# Designing a minibinder against a ferredoxin subunit

The surface covered by this binder combined loops, strands and a short helical stretch, with aromatic and aliphatic side chains lying beside acidic ones. It belonged to the ferredoxin subunit of a non-heme iron oxygenase from Alphaproteobacteria.

Target sequence: MQNNEWVNFCALDDIPEEGMHHIEMGEKWIVVYRLDDAVYATDNICPHAFALLSDGWLEDGVIECPLHGALFDVKNGAVLRGPADCAIRTYPVKIEQGRVFVDMAVQSA

Starting minibinder, 73 residues: SKEEKNEREIKNYKIIFKFAFKKNKSDKAALRRYFKYLKKRFKKNYKKAKSKAARKMYASLIKLAEKYIKKAN

The binder's first helix lay against target W29, F50 and L52, its second met target W57, P66 and L67, and both reached target D55. The connecting loop touched target H68.

Every structure and every verdict on binding here came from computation, not measurement. A script made each candidate by changing the best design so far, called the parent.

## 1. R8H

Binder R8, in the first helix, only grazed target E24. Changing it to histidine was predicted to be harmless but brought no gain, so the starting design remained the parent. H8 was just as loosely engaged with E24, which suggested that this position contributed little to the interface.

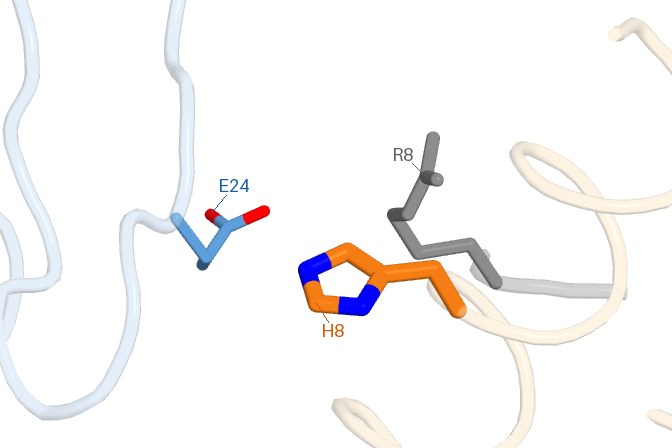
R8H is shown near target E24, with the old side chain gray, the new one orange and the target residue blue. Only one of the repeated predictions is pictured each time, with dashes for its possible hydrogen bonds; a bond that most other predictions lack is treated as absent in the text.

## 2. A30I and R41E

In the binder's second helix, A30 lightly touched target L67 and H68, while R41 lay against target D55, forming a salt bridge and a hydrogen bond to its backbone. The pair of changes was predicted to diminish binding and was dropped.

The candidate could not be placed reliably on the target. Isoleucine may have crowded the loop, or glutamate may have been repelled by D55.

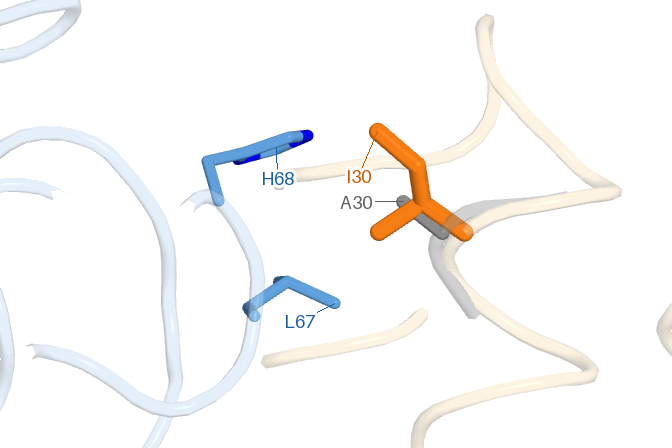
A30I is shown beside target L67 and H68, with the candidate laid onto the parent's pose.

## 3. Y37H

Binder Y37, in the second helix, hydrogen-bonded to the backbone of target D55 and rested against W57. With histidine there, the candidate was more likely to bind, by the model, and became the parent.

H37 kept both interactions, while binder I15 lost its contact with target F50. The smaller ring may have fitted more comfortably, but the contacts alone did not explain the gain.

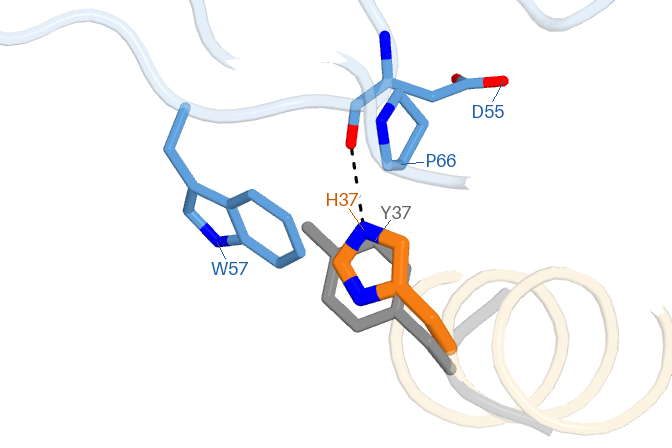
Y37H is shown with target D55, W57 and P66.

## 4. Y13Q and L38T

Binder Y13, in the first helix, lay against target L52 and D55 and hydrogen-bonded to the latter. Binder L38 met D55 from the second helix. Together, the changes were predicted to be severely damaging, and the parent stayed.

No dependable bound arrangement emerged. Both replacements were smaller and polar, so they may have stripped away packing around D55, though neither could be blamed individually.

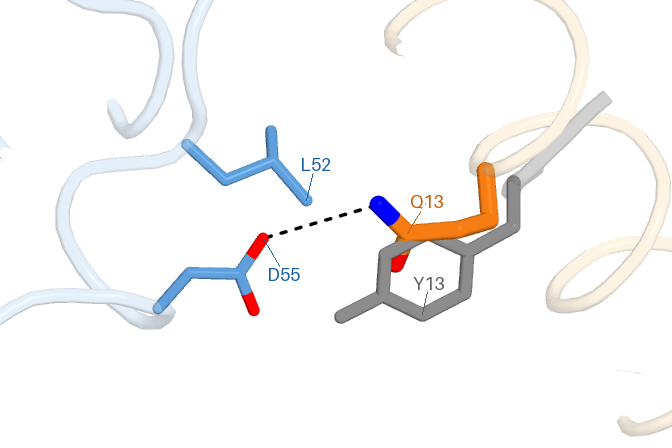
Y13Q is shown next to target L52 and D55.

## 5. A20I and D27T

Binder A20, in the first helix, just reached target F50, and D27, in the binder's loop, hydrogen-bonded to target H68. This candidate was far less likely to bind, by the model, and was set aside.

Its position on the target was uncertain. A branched isoleucine might not have fitted where alanine did, and threonine might have disturbed the loop.

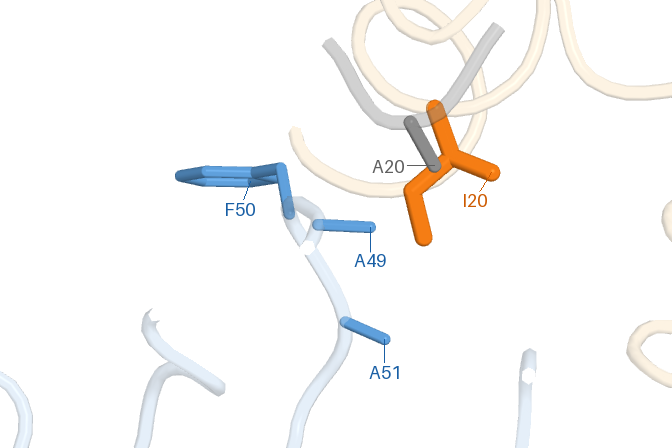
A20I is shown with target A49, F50 and A51.

## 6. F19L and R41K

Binder F19, in the first helix, rested on target F50, while binder R41 packed against target D55 and formed a salt bridge with it. The combination was predicted to boost binding, and both changes were carried forward.

L19 still met F50, whereas K41 only brushed target S54 and D55. New hydrogen bonds linked binder E9 to target H22 and binder N24 to the backbone of F50. A small resettling of the binder may have outweighed the lost salt bridge, but the two changes were not tested apart.

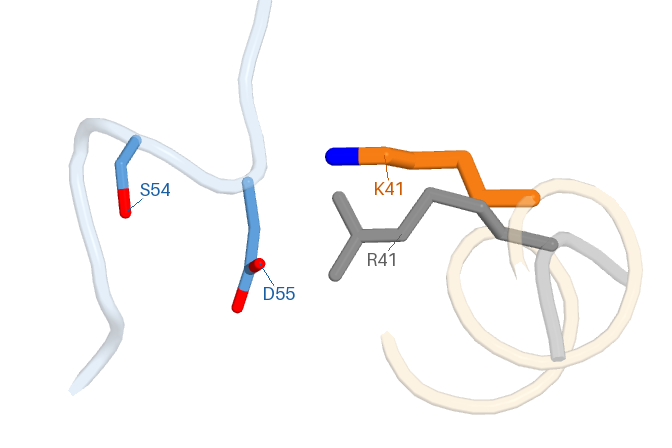
R41K is shown near target S54 and D55.

## 7. N12M and I16V

In the first helix, binder N12 hydrogen-bonded to target E24 and touched both E24 and W29. One turn along, I16 lay against target W29 and L52. These changes were predicted to be advantageous, and the candidate became the parent.

M12 gave up the hydrogen bond but spanned E24, W29 and L52, and V16 touched target F50 as well as W29 and L52. The pair probably covered this hydrophobic patch more completely, with a flexible chain beside a compact one.

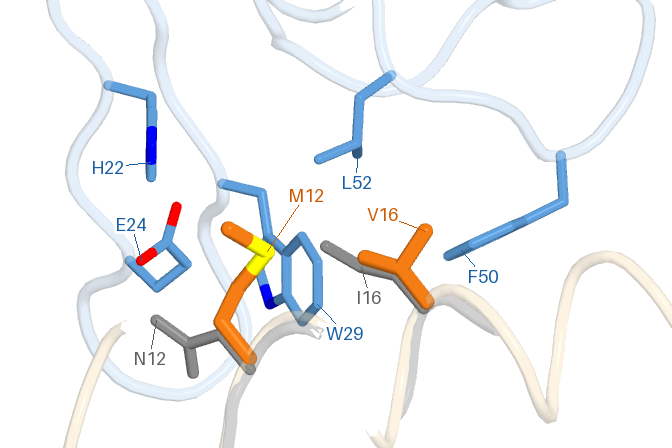
N12M and I16V are shown among target H22, E24, W29, F50 and L52.

## 8. M12N and N24H

Binder M12 covered target E24, W29 and L52, and N24, at the end of the first helix, hydrogen-bonded to the backbone of target F50. Changing both was predicted to be very harmful, so the parent was kept.

N12 regained its bond to E24 but did not reach L52. H24 bonded to the backbone of target A49 and pressed against A49, L67 and H68. Although binder Y13 and K41 gained contacts, binder Y34 lost its hydrogen bonds to target L52 and D55, suggesting that the interface had shifted unfavorably.

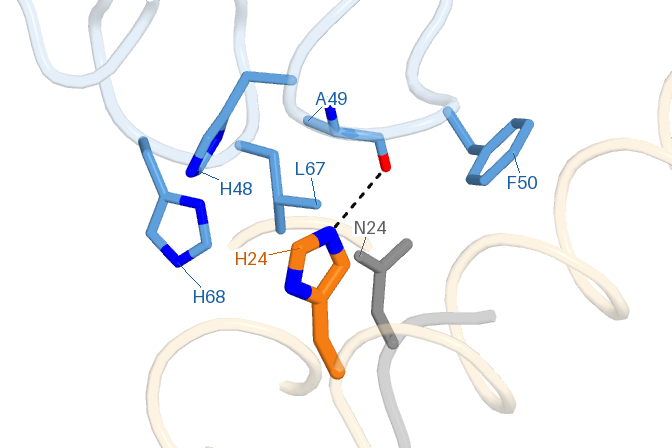
N24H is shown with target H48, A49, F50, L67 and H68.

## 9. M12F and K41P

In the parent, M12 lay across target E24, W29 and L52, while K41 skimmed target S54 and D55. The model rated this candidate much less likely to bind, and it was discarded.

F12 kept methionine's partners and added target H22, and binder A20 settled against target F50. P41 made no lasting contact. The added packing did not account for the loss; proline may have distorted the second helix, or the rigid ring may have fitted poorly.

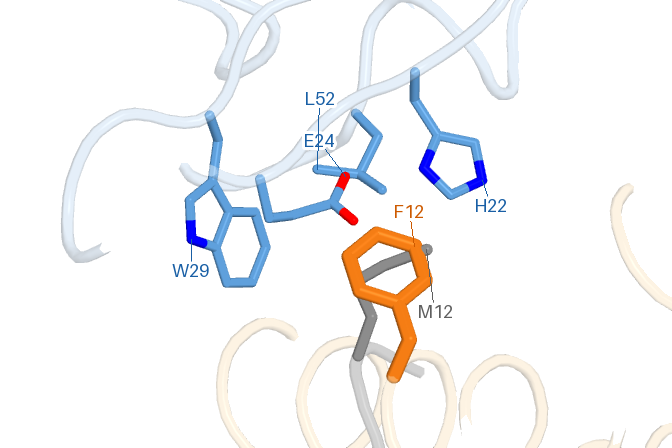
M12F is shown with target H22, E24, W29 and L52.

## 10. L19M and N24F

Both binder residues met target F50, L19 through packing and N24 through a hydrogen bond to its backbone. The changes were predicted to diminish binding sharply and were not kept.

M19 stayed on F50, while F24 lay against target H48, A49, L67 and H68. Other contacts formed, but binder Y34 lost its bond to target D55, and binder M12 and A30 lost packing on target E24 and L67, respectively. As in candidate 8, a ring at position 24 may have displaced its neighbors while sacrificing the bond to F50.

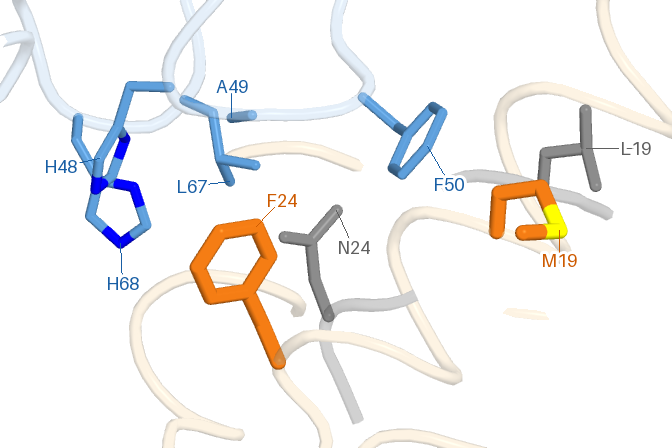
N24F and L19M are shown with target H48, A49, F50, L67 and H68.

## 11. Y13R

Binder Y13 lay against target D55 and hydrogen-bonded to it. Arginine in its place was predicted to be highly damaging, and tyrosine was retained.

R13 formed a salt bridge with D55 and touched target L52, contacts that looked favorable in themselves. The site probably preferred a rigid ring bearing a neutral hydroxyl, a reading also consistent with the glutamine in candidate 4.

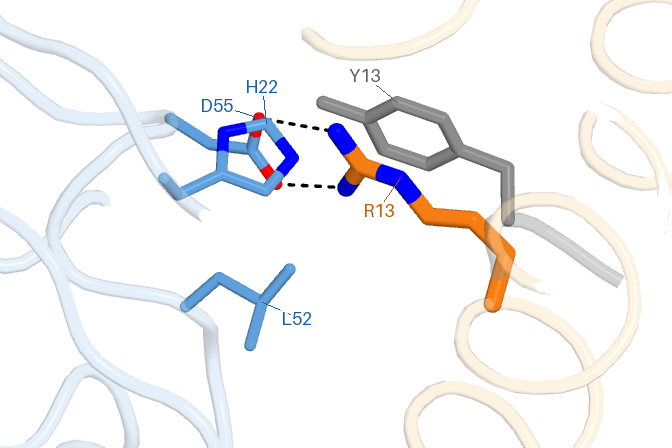
Y13R is shown with target H22, L52 and D55.

## 12. L38R

Binder L38 rested against target D55 from the second helix. With arginine there, the design was far less likely to bind, by the model, and the parent stood.

R38 kept the packing and added a salt bridge to D55. Removing water from a charged group is costly, and the ion pair may not have repaid that cost in a space suited to leucine.

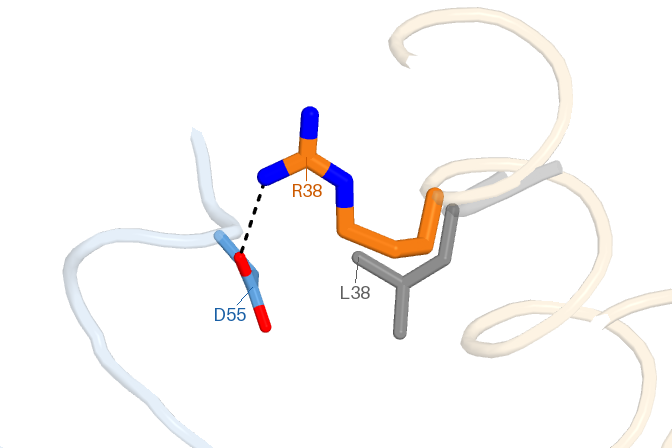
L38R is shown beside target D55.

## 13. I15L and K41A

Binder I15, in the first helix, touched target W29, and binder K41 made only glancing contact with target S54 and D55. The pair was predicted to be very harmful and was rejected.

L15 still met W29, and A41 had no stable partner. Such small differences did not explain so large a loss. Side-chain shape at position 15 or positive charge at position 41 may have mattered.

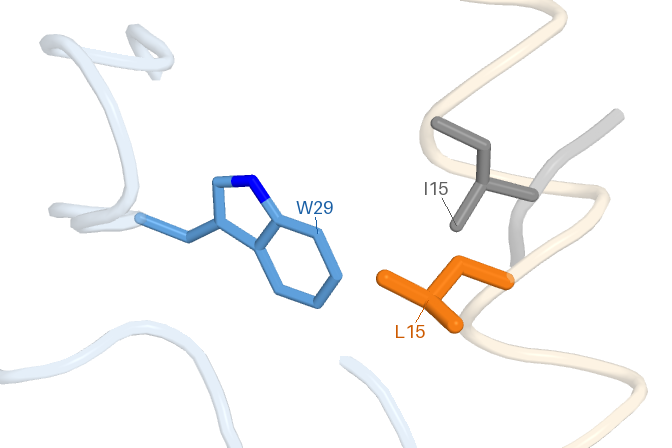
I15L is shown against target W29.

## 14. H37K

Binder H37 hydrogen-bonded to the backbone of target D55 and lay against W57. Lysine was predicted to diminish binding, so histidine stayed.

K37 preserved both interactions and also touched target G56, while binder K41 gained a salt bridge to D55. Tyrosine, histidine and lysine thus all made the same core contacts, and the preference for histidine may have reflected the fit of a compact ring against W57.

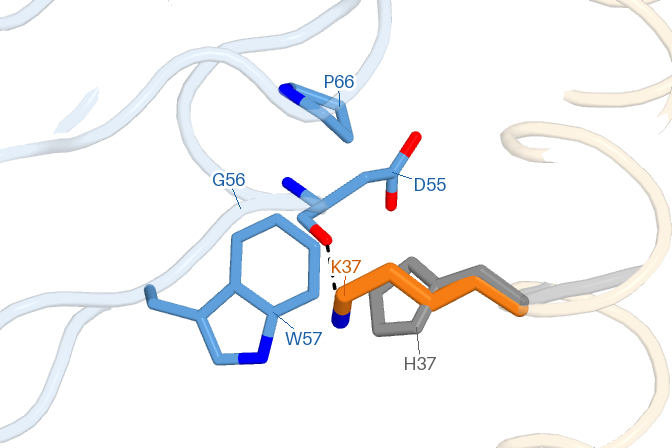
H37K is shown with target D55, G56, W57 and P66.

## 15. Y34H

Binder Y34, in the second helix, nestled among target A51, D55, P66 and L67, hydrogen-bonding to D55 and the backbone of L52. The change was predicted to be damaging and was not carried forward.

H34 retained only the packing on P66 and L67. Among other shifts, binder D27 lost its bond to target H68, and binder N24 switched from the backbone of target F50 to that of A49. Histidine was probably too short to reach the partners of the tyrosine hydroxyl.

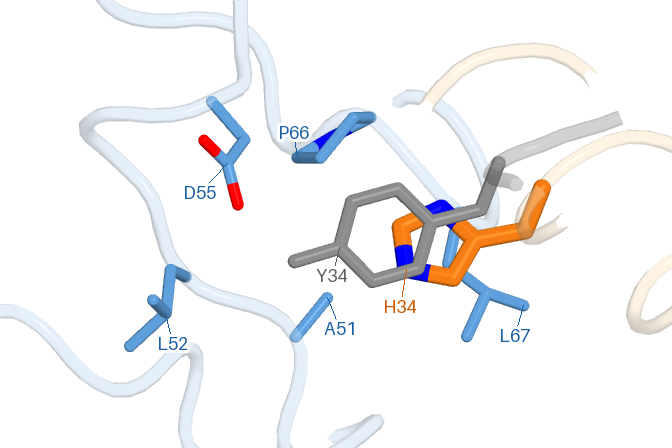
Y34H is shown among target A51, L52, D55, P66 and L67.

## 16. D27S

Binder D27 hydrogen-bonded to target H68 from the connecting loop. Serine was predicted to be tolerated, with no clear advantage, so the parent was unchanged. S27 also bonded to H68, suggesting that a small hydrogen-bonding side chain sufficed here without a negative charge.

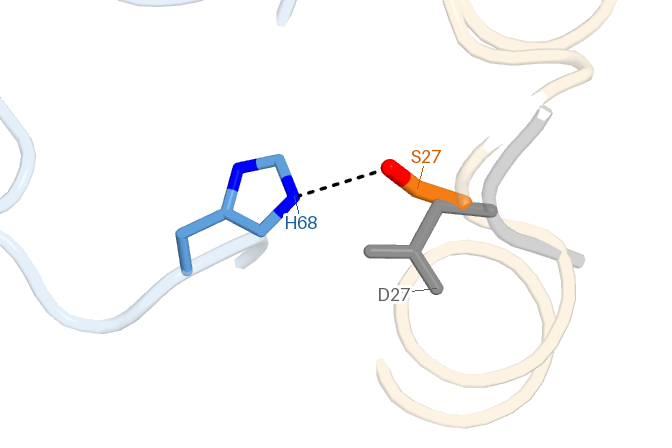
D27S is shown next to target H68.

## 17. A20F

Binder A20, in the first helix, made slight contact with target F50. Phenylalanine was predicted to diminish binding greatly, and alanine was kept.

The model found no convincing placement for this candidate, as had happened with isoleucine here in candidate 5. This time the change stood alone, strengthening the inference that position 20 had little room.

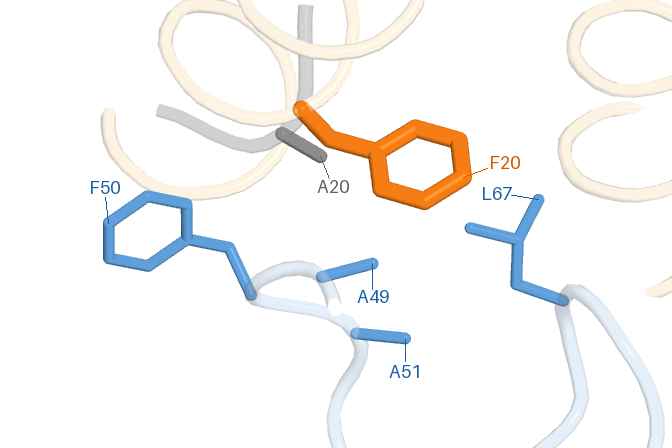
A20F is shown with target A49, F50, A51 and L67.

## 18. K23L and K41P

Binder K23, late in the first helix, leaned on target F50, while binder K41 grazed target S54 and D55. The candidate was less likely to bind, by the model, and did not replace the parent.

L23 kept the contact with F50, P41 had no persistent partner, and binder E9 lost its bond to target H22. Proline may have strained the helix, as suspected in candidate 9, but it was never tried alone.

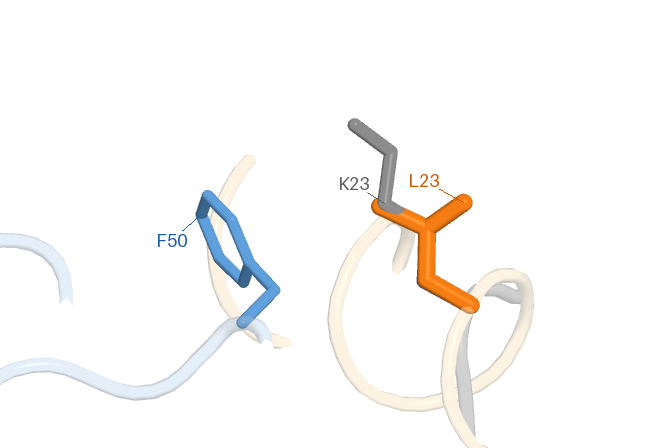
K23L is shown beside target F50.

## The best design and what the target favored

The best design was candidate 7, carrying N12M, I16V, F19L, Y37H and R41K. By the model, it was far more likely to bind than the starting design, and its interface was predicted with confidence.

Final sequence: SKEEKNEREIKMYKIVFKLAFKKNKSDKAALRRYFKHLKKKFKKNYKKAKSKAARKMYASLIKLAEKYIKKAN

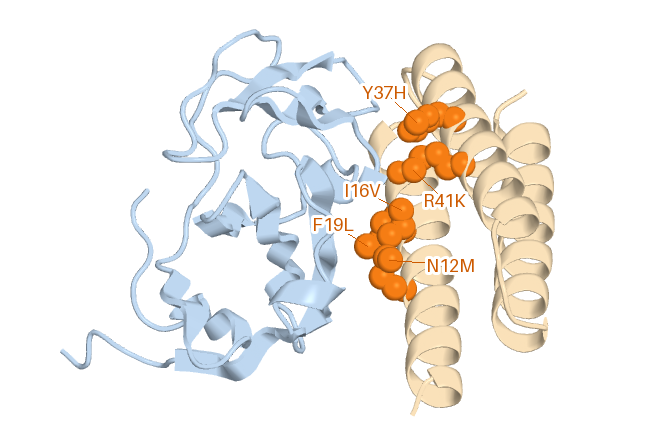
The final complex is shown with the target pale blue, the binder pale orange and the side chains that differ from the start as orange spheres.

The predictions favored an aliphatic face on the first helix, with binder M12, I15, V16 and L19 covering target W29, F50 and L52, although changes at these positions were only tested in pairs. Nearby, they favored a small residue at binder position 20 and an asparagine at 24 that could bond to the backbone of F50.

Around target D55, the preferred binder residues were tyrosines at 13 and 34, combining packing with hydrogen bonds, and leucine at 38. Histidine at 37 best suited target W57, and either aspartate or serine at 27 served target H68. Lysine at 41 belonged to the best combination, though its own contribution was not isolated.

The predictions argued against bulk at binder position 20, a shorter ring at 34, and arginine at 13 or 38, even with a salt bridge to D55. On the weaker evidence of paired changes, they also discouraged rings at 24 and proline, alanine or glutamate at 41.